Target, carbon monoxide dehydrogenase from an Anaerolineales bacterium (possibly a single domain): MKLRGQCELPAPPVAVWHFLANPDQVSQCVPGLTAWETITPNTHFRLWLRLPFAPPAQPPLPITLAWGEQQHATSLQLLLTTQFGLQSVQATTQLTLHPLAATQTQLHFLTVITTDNRFIQQMLRHHSPKLIDSFFVTMQQRLQP

Starting minibinder: MILRRRIEVDFDGDLELALEVQRLFAEENGVPFKPVTRFEKDGTPFDIRVTEDAILTIDIVRN

Structure prediction before any mutation:
Amino acid sequence: MKLRGQCELPAPPVAVWHFLANPDQVSQCVPGLTAWETITPNTHFRLWLRLPFAPPAQPPLPITLAWGEQQHATSLQLLLTTQFGLQSVQATTQLTLHPLAATQTQLHFLTVITTDNRFIQQMLRHHSPKLIDSFFVTMQQRLQP
Amino acid sequence: MILRRRIEVDFDGDLELALEVQRLFAEENGVPFKPVTRFEKDGTPFDIRVTEDAILTIDIVRN
């Protein structure tokens, strides 16, 4: 399952890269975040999310976030893993940055989601556009001078 | 400054689901669903389209 897109950001690539490499900044863009904690400094984190399609009585979903390969001011890889009941879900996001102007960057993303569960795939397709757009809107706002 | 966002979701040929998600996204943004792909919310244009290959594309321009 693949998700892709673009976002224009009001900052140079090096500033966008530092934002994306900073767990405090990235976590504040995640919709439904209830808590986060460090597993390994600068590398490995746990996020606790309340998903819009989860029952109200369900506790927040734990998601493991890790940074993979990084190239300064150019690209980052984000690795997410979670479990829905007995079903493991992985998401690998490749982020690439292109300068548009002195204070403007184009961010490209490609996310590959690995799960065999058709219900989980349908739920992610249904809800991902809003979650991704909320992330981008928040990121655009936080990067404004 | 004009800041664009684009989101693409591949529905693996499930055109009916792709069209349903297009409709729900338009409703959630407070605009009527139309087969024509451009409308506005709060002065921000939206362009939401589904291809025959069941790819949903959302293009948003922010002022």

The site comprised the target's N-terminal strand and a neighboring helical stretch running from Q122 to Q141. The binder's first strand paired with the target strand through backbone hydrogen bonds, while its first helix lay against target Q122, H126, P129 and K130. All structures were computed, and effects on binding were inferred from the modelled interfaces rather than measured. Each candidate was made from the best design so far, termed the template, and compared with it.

The first swap, I2V, was expected to leave affinity essentially unchanged. In the binder's N-terminal loop, isoleucine and the smaller valine both only grazed target E8 and Q104, so the missing methyl group probably had little to do. The starting design remained the template.

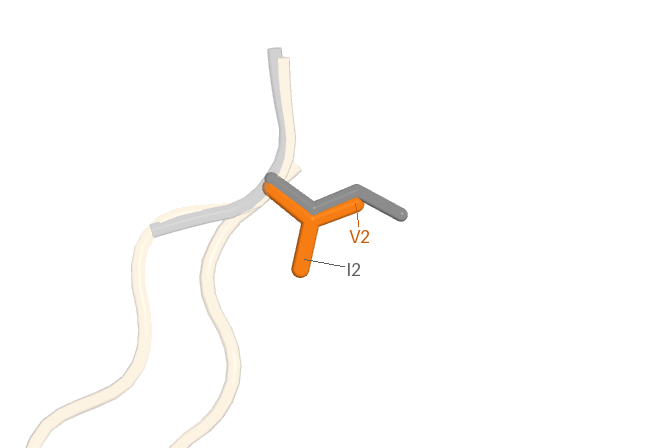
The I2V swap, with no target residue near enough to be drawn; close-ups show the old side chain in gray, the new one in orange and target residues in blue. Only one of the repeated predictions is pictured each time, with dashes for its possible hydrogen bonds; only those that persist from model to model count as bonds in the text.

I7R, in the binder's first strand, was expected to reduce affinity sharply. The isoleucine had rested against target P129, I132 and D133, a largely nonpolar patch with an acidic edge. With arginine the complex could not be modelled reliably. A long, charged side chain may fit this patch poorly, even with an aspartate nearby.

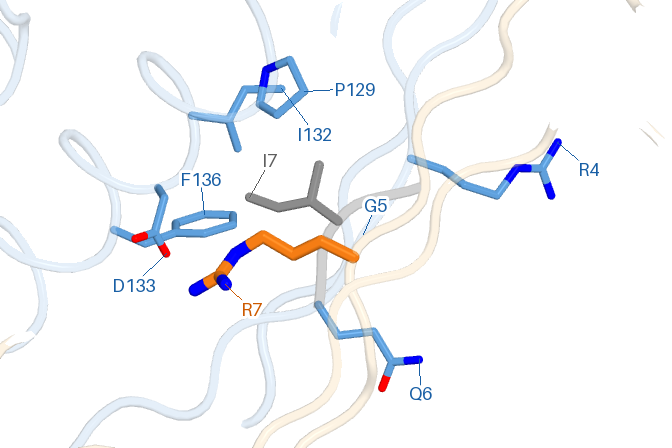
I7R, laid onto the earlier design's pose, with target R4, G5, Q6, P129, I132, D133 and F136.

Combining E8V with F11I was also expected to cause a large drop in affinity. Binder E8 had packed against target R4 and shared backbone hydrogen bonding with it, while binder F11, in the loop after the first strand, had lain against target R125. No dependable binding mode emerged, and this candidate alone could not show which swap was responsible.

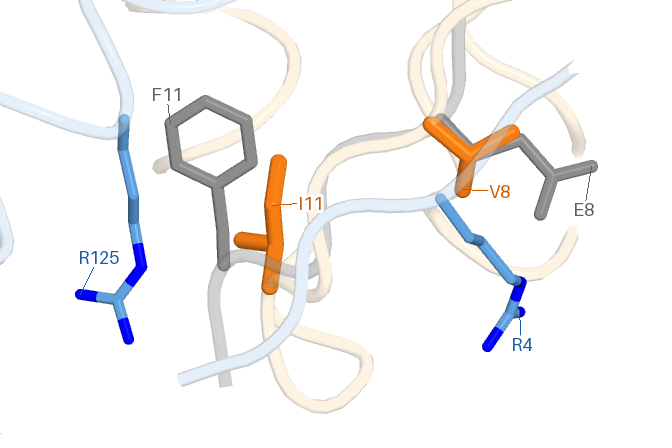
E8V and F11I, with target R4 and R125.

The pair R5E and I7K, both in the first strand, was expected to reduce affinity. Binder R5 had formed a salt bridge with target D133, hydrogen-bonded to Q140 and packed against F136 and V137. Glutamate kept a bond to Q140 and touched target C7, but brought a like charge close to D133. Binder K7 retained the isoleucine's contacts, reached target F109 and formed a salt bridge with D133, as did binder R62. Meanwhile, binder L3 lost its packing on target L9 and P10. The new ion pairs apparently did not offset the disruption, though neither swap was isolated.

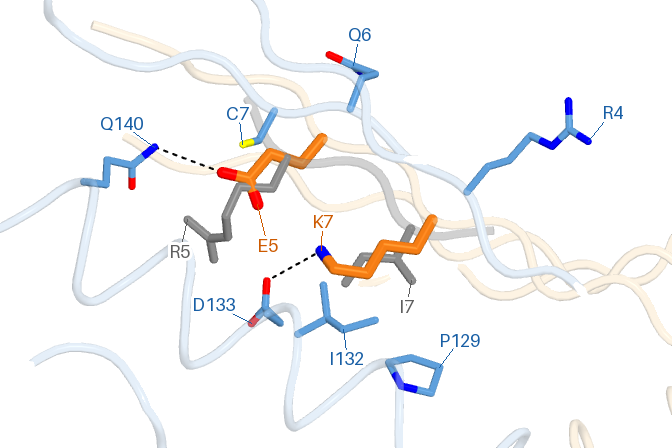
R5E and I7K, with target R4, Q6, C7, P129, I132, D133 and Q140.

For F11L alone, a steep reduction in affinity was expected. Phenylalanine had packed against target R125, and with leucine no reliable complex was obtained. Both aliphatic replacements at this position had now ended that way, suggesting that the flat aromatic ring mattered, either as a partner for the arginine or as support for the binder's loop.

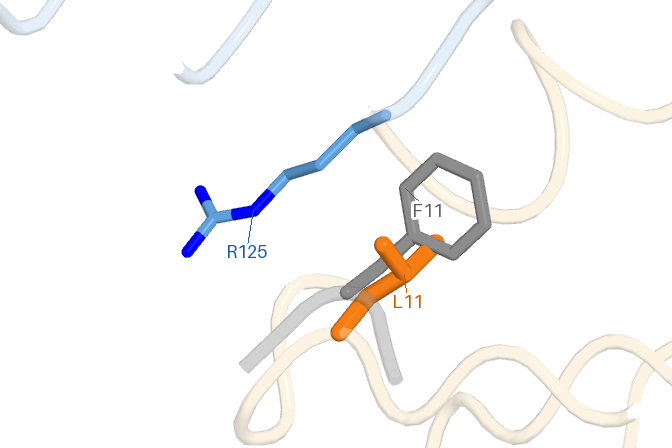
F11L, with target R125.

L19R, in the binder's first helix, was expected to enhance affinity greatly. Neither leucine nor arginine made a persistent contact with the target. Elsewhere, binder I7 gained packing on target F109, while binder R5 lost contact with target V137 and binder V9 with target P129. These shifts did not clearly explain the gain, which may have arisen indirectly through the binder's fold or seating. The candidate became the template.

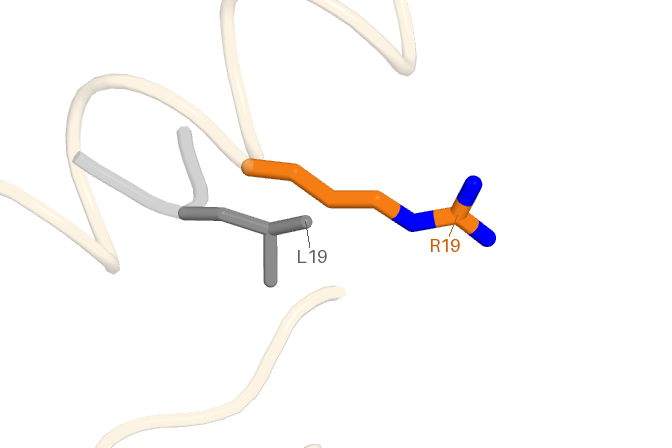
L19R, with no target residue near enough to be drawn.

With M1P, affinity was expected to fall markedly. In the template, the binder's terminal methionine packed against target P10 and Q104, whereas proline only brushed Q104. Its short, closed ring probably could not cover the surface reached by the flexible methionine.

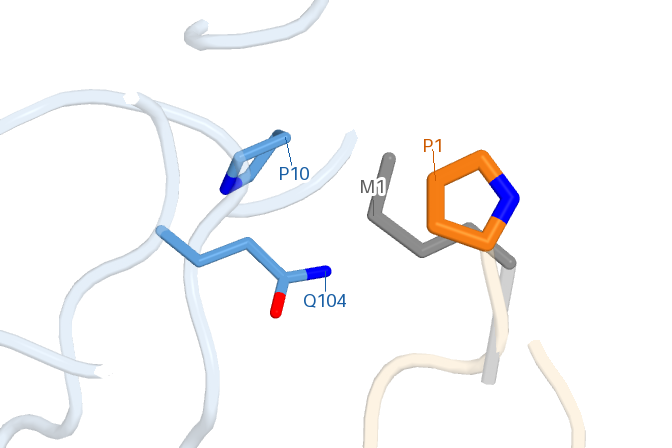
M1P, with target P10 and Q104.

Shortening a side chain in the first helix, through E28D, was expected to reduce affinity substantially. The glutamate had hydrogen-bonded to target H126 and formed a salt bridge with K130. Aspartate carried the same charge but scarcely reached K130. Binder I7 also lost its packing on target F109, and binder D10 on target K2, although the binder regained contacts with target V137 and P129. Negative charge thus appeared insufficient without the length to deliver it.

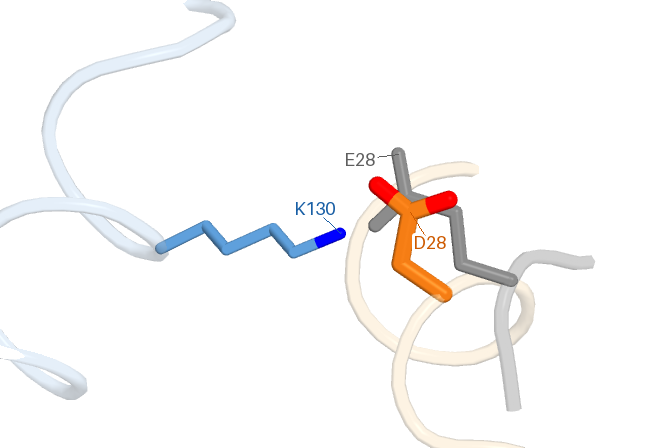
E28D, with the old binder laid onto the new pose and target K130 drawn.

A candidate carrying L24I and I60Y was expected to lose much affinity. In the first helix, isoleucine packed against target H126 as leucine had. In the fourth strand, tyrosine pressed against target D133, which the original isoleucine had hardly met. Binder I7 again left target F109, and binder R5 regained target V137. Crowding by tyrosine or the lower helix propensity of isoleucine could have contributed, but the two were not separated.

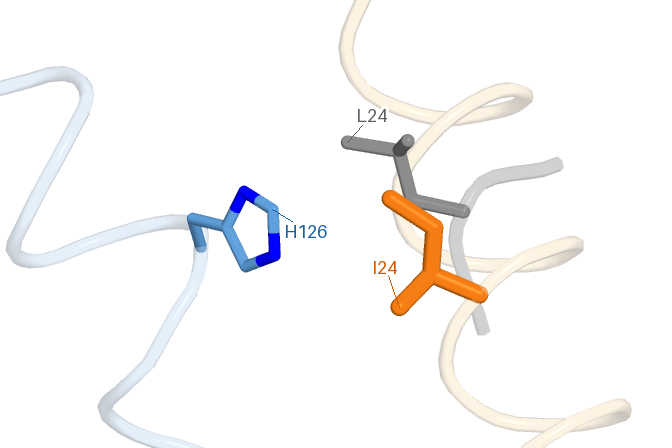
L24I from the L24I and I60Y candidate, with target H126.

L17M was expected to have no appreciable effect on affinity. Leucine, in the first helix, lay at the margin of target R118 and Q122, and the longer methionine packed against Q122. This peripheral contact seemed to add little, and the template was retained.

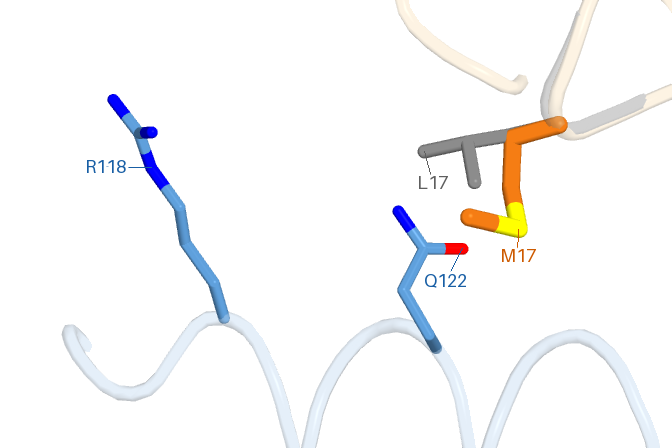
L17M, with target R118 and Q122.

A large reduction in affinity was expected from I7W. Tryptophan kept the contacts with target F109, P129, I132 and D133, added F136, and hydrogen-bonded to the backbone of P129. The binder also gained some packing on target V137 and P129. However, binder R5 lost its packing on target D133 and Q140 and its hydrogen bond to Q140. The bulky ring probably made room for itself at its neighbor's expense.

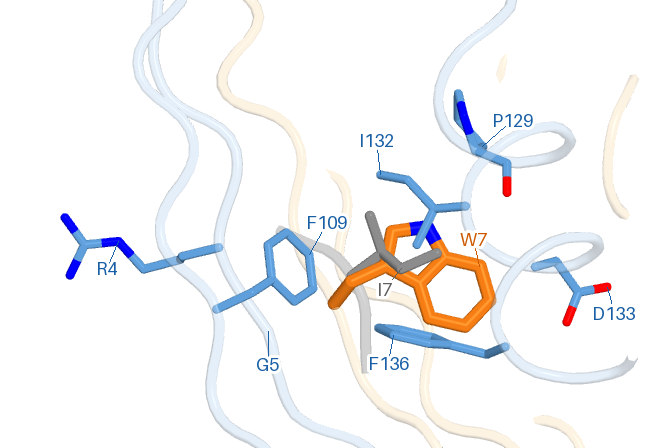
I7W, with target R4, G5, F109, P129, I132, D133 and F136.

Together, L17K and T44D were expected to enhance affinity. Lysine packed against target Q122, which leucine had only skimmed, and binder F25 lost contact with target P129. Position 44, in the third strand, had no lasting target contact before or after. Since methionine had also reached Q122 without benefit, that contact alone was an unlikely explanation, and neither swap could be credited individually. Both were carried forward with L19R in the new template.

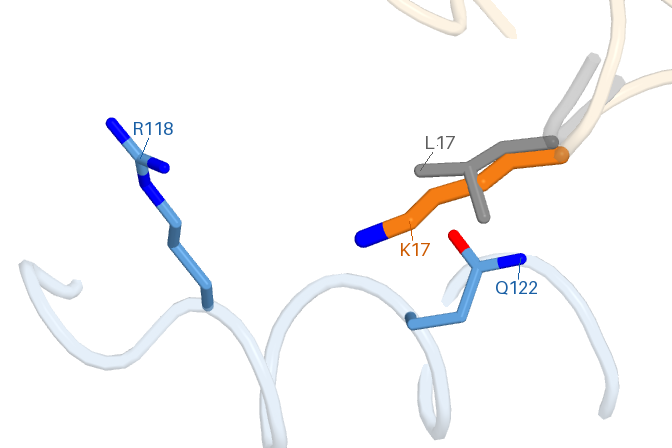
L17K from the L17K and T44D candidate, with target R118 and Q122.

I7E was expected to reduce affinity severely. Of the isoleucine's packing partners, target F109, P129, I132 and D133, glutamate retained only I132, and its carboxylate lay close to that of D133. Binder R4 also lost a salt bridge with target E8, and binder R5 its packing on target Q140. Repulsion probably compounded the loss of packing. Taken with the arginine, lysine and tryptophan candidates, this suggested a site suited to a compact, uncharged side chain.

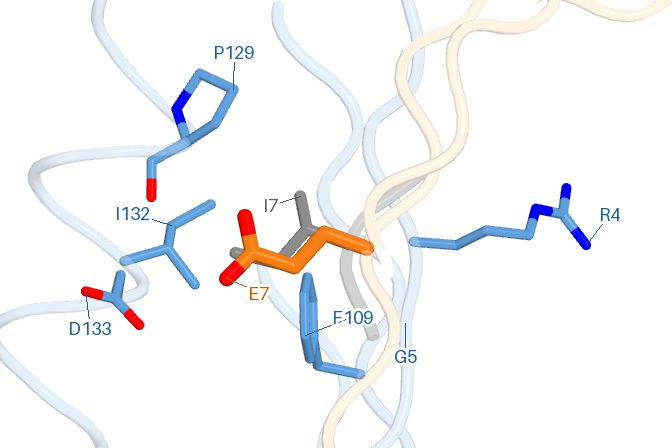
I7E, with target R4, G5, F109, P129, I132 and D133.

When E8I was paired with E28Q, affinity was expected to drop considerably. Binder I8 preserved the backbone bonding and packing with target R4. Binder Q28 still touched target K130, but without the salt bridge or the hydrogen bond to H126. Despite some new packing elsewhere, binder D10 lost its backbone pairing with target K2, and binder I7 lost target F109. The result agreed with E28D in pointing to a need for both charge and reach at position 28, although E8I may have contributed.

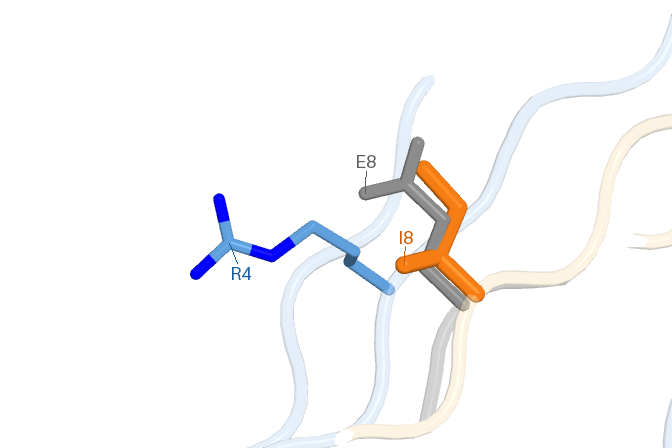
E8I from the E8I and E28Q candidate, with target R4.

On its own, E8Q was expected to leave affinity about the same. Glutamine maintained the backbone hydrogen bonding and packing with target R4, so a negative charge seemed dispensable here. The β-branched valine and isoleucine had been tried only alongside other swaps, leaving their own effects unresolved. The template did not change.

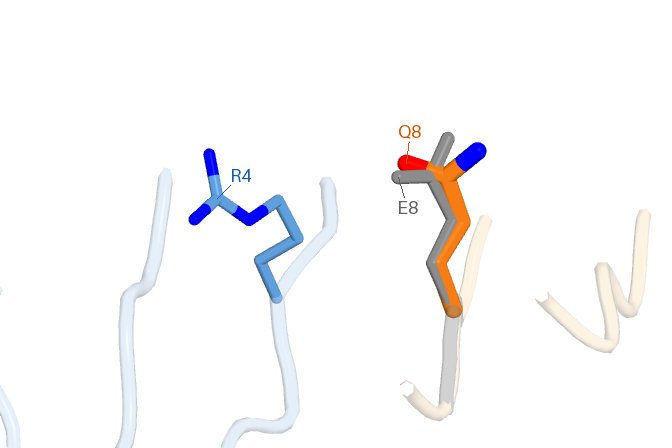
E8Q, with target R4.

Little difference in affinity was expected from K17Q. Glutamine packed against target Q122 just as lysine had, suggesting that this helix position did not depend on a positive charge. The template kept its lysine.

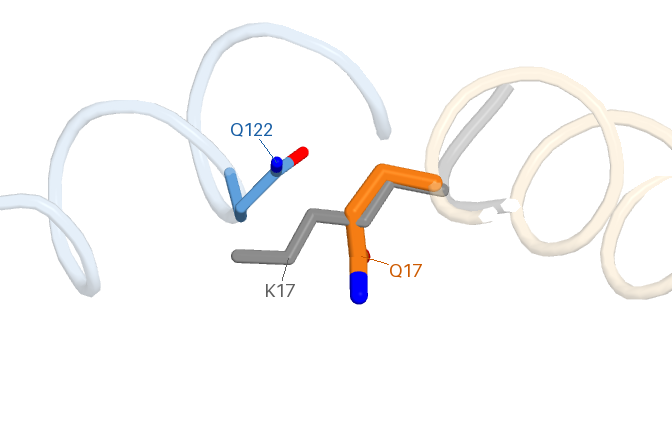
K17Q, with target Q122.

D10E combined with R62K was expected to neither enhance nor reduce affinity noticeably. At the end of the first strand, glutamate retained the aspartate's backbone bonds to target K2 and R125 and added a salt bridge with target R4. In the fourth strand, arginine had lightly touched target V137, Q140 and Q141, and lysine was similarly marginal near Q140 and Q144. The extra salt bridge brought no evident net benefit, perhaps because it was exposed to solvent, and neither swap was kept.

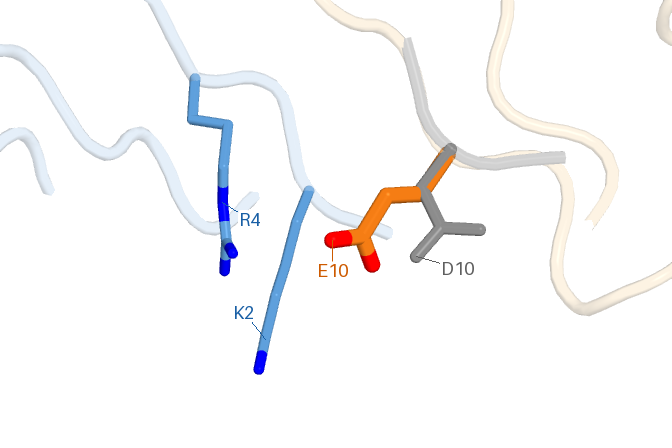
D10E from the D10E and R62K candidate, with target K2 and R4.

The best design overall carried L17K, L19R and T44D, and was expected to have much higher affinity than the starting binder, with a confidently modelled interface.

Final minibinder: MILRRRIEVDFDGDLEKAREVQRLFAEENGVPFKPVTRFEKDGDPFDIRVTEDAILTIDIVRN

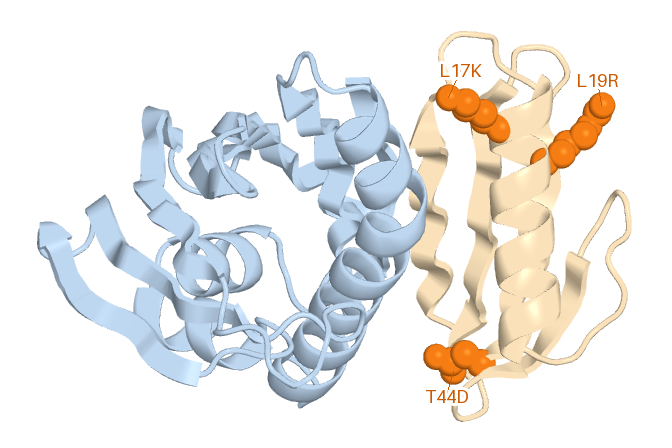
The final complex, with the target in pale blue, the binder in pale orange and the side chains that differ from the start as orange spheres.

For this target, the predictions favored a binder strand whose positions 4, 6, 8 and 10 paired through the backbone with target E8, Q6, R4 and K2, respectively. Along and beside that strand, they favored a compact hydrophobic isoleucine at position 7 against target F109, P129 and I132, an aromatic ring at 11 against target R125, and methionine at 1 against target P10 and Q104. Arginine at 5, linking target D133 and Q140, also appeared useful, though it was never changed alone. From the binder's helix, the preferred partner for target H126 and K130 was a full-length glutamate at 28.

The models disfavored charged or bulky residues at 7, aliphatic residues at 11, proline at 1 and a shorter acid at 28. Neutralizing position 28, placing an acid at 5, and combining L24I with I60Y also warranted caution, on evidence from double swaps only. Positions 2, 8, 10, 17 and 62 tolerated conservative or similarly sized replacements. The predicted gains came with arginine at 19, and with lysine at 17 together with aspartate at 44, all charged residues at or beyond the edge of the interface that left its central side chains in place.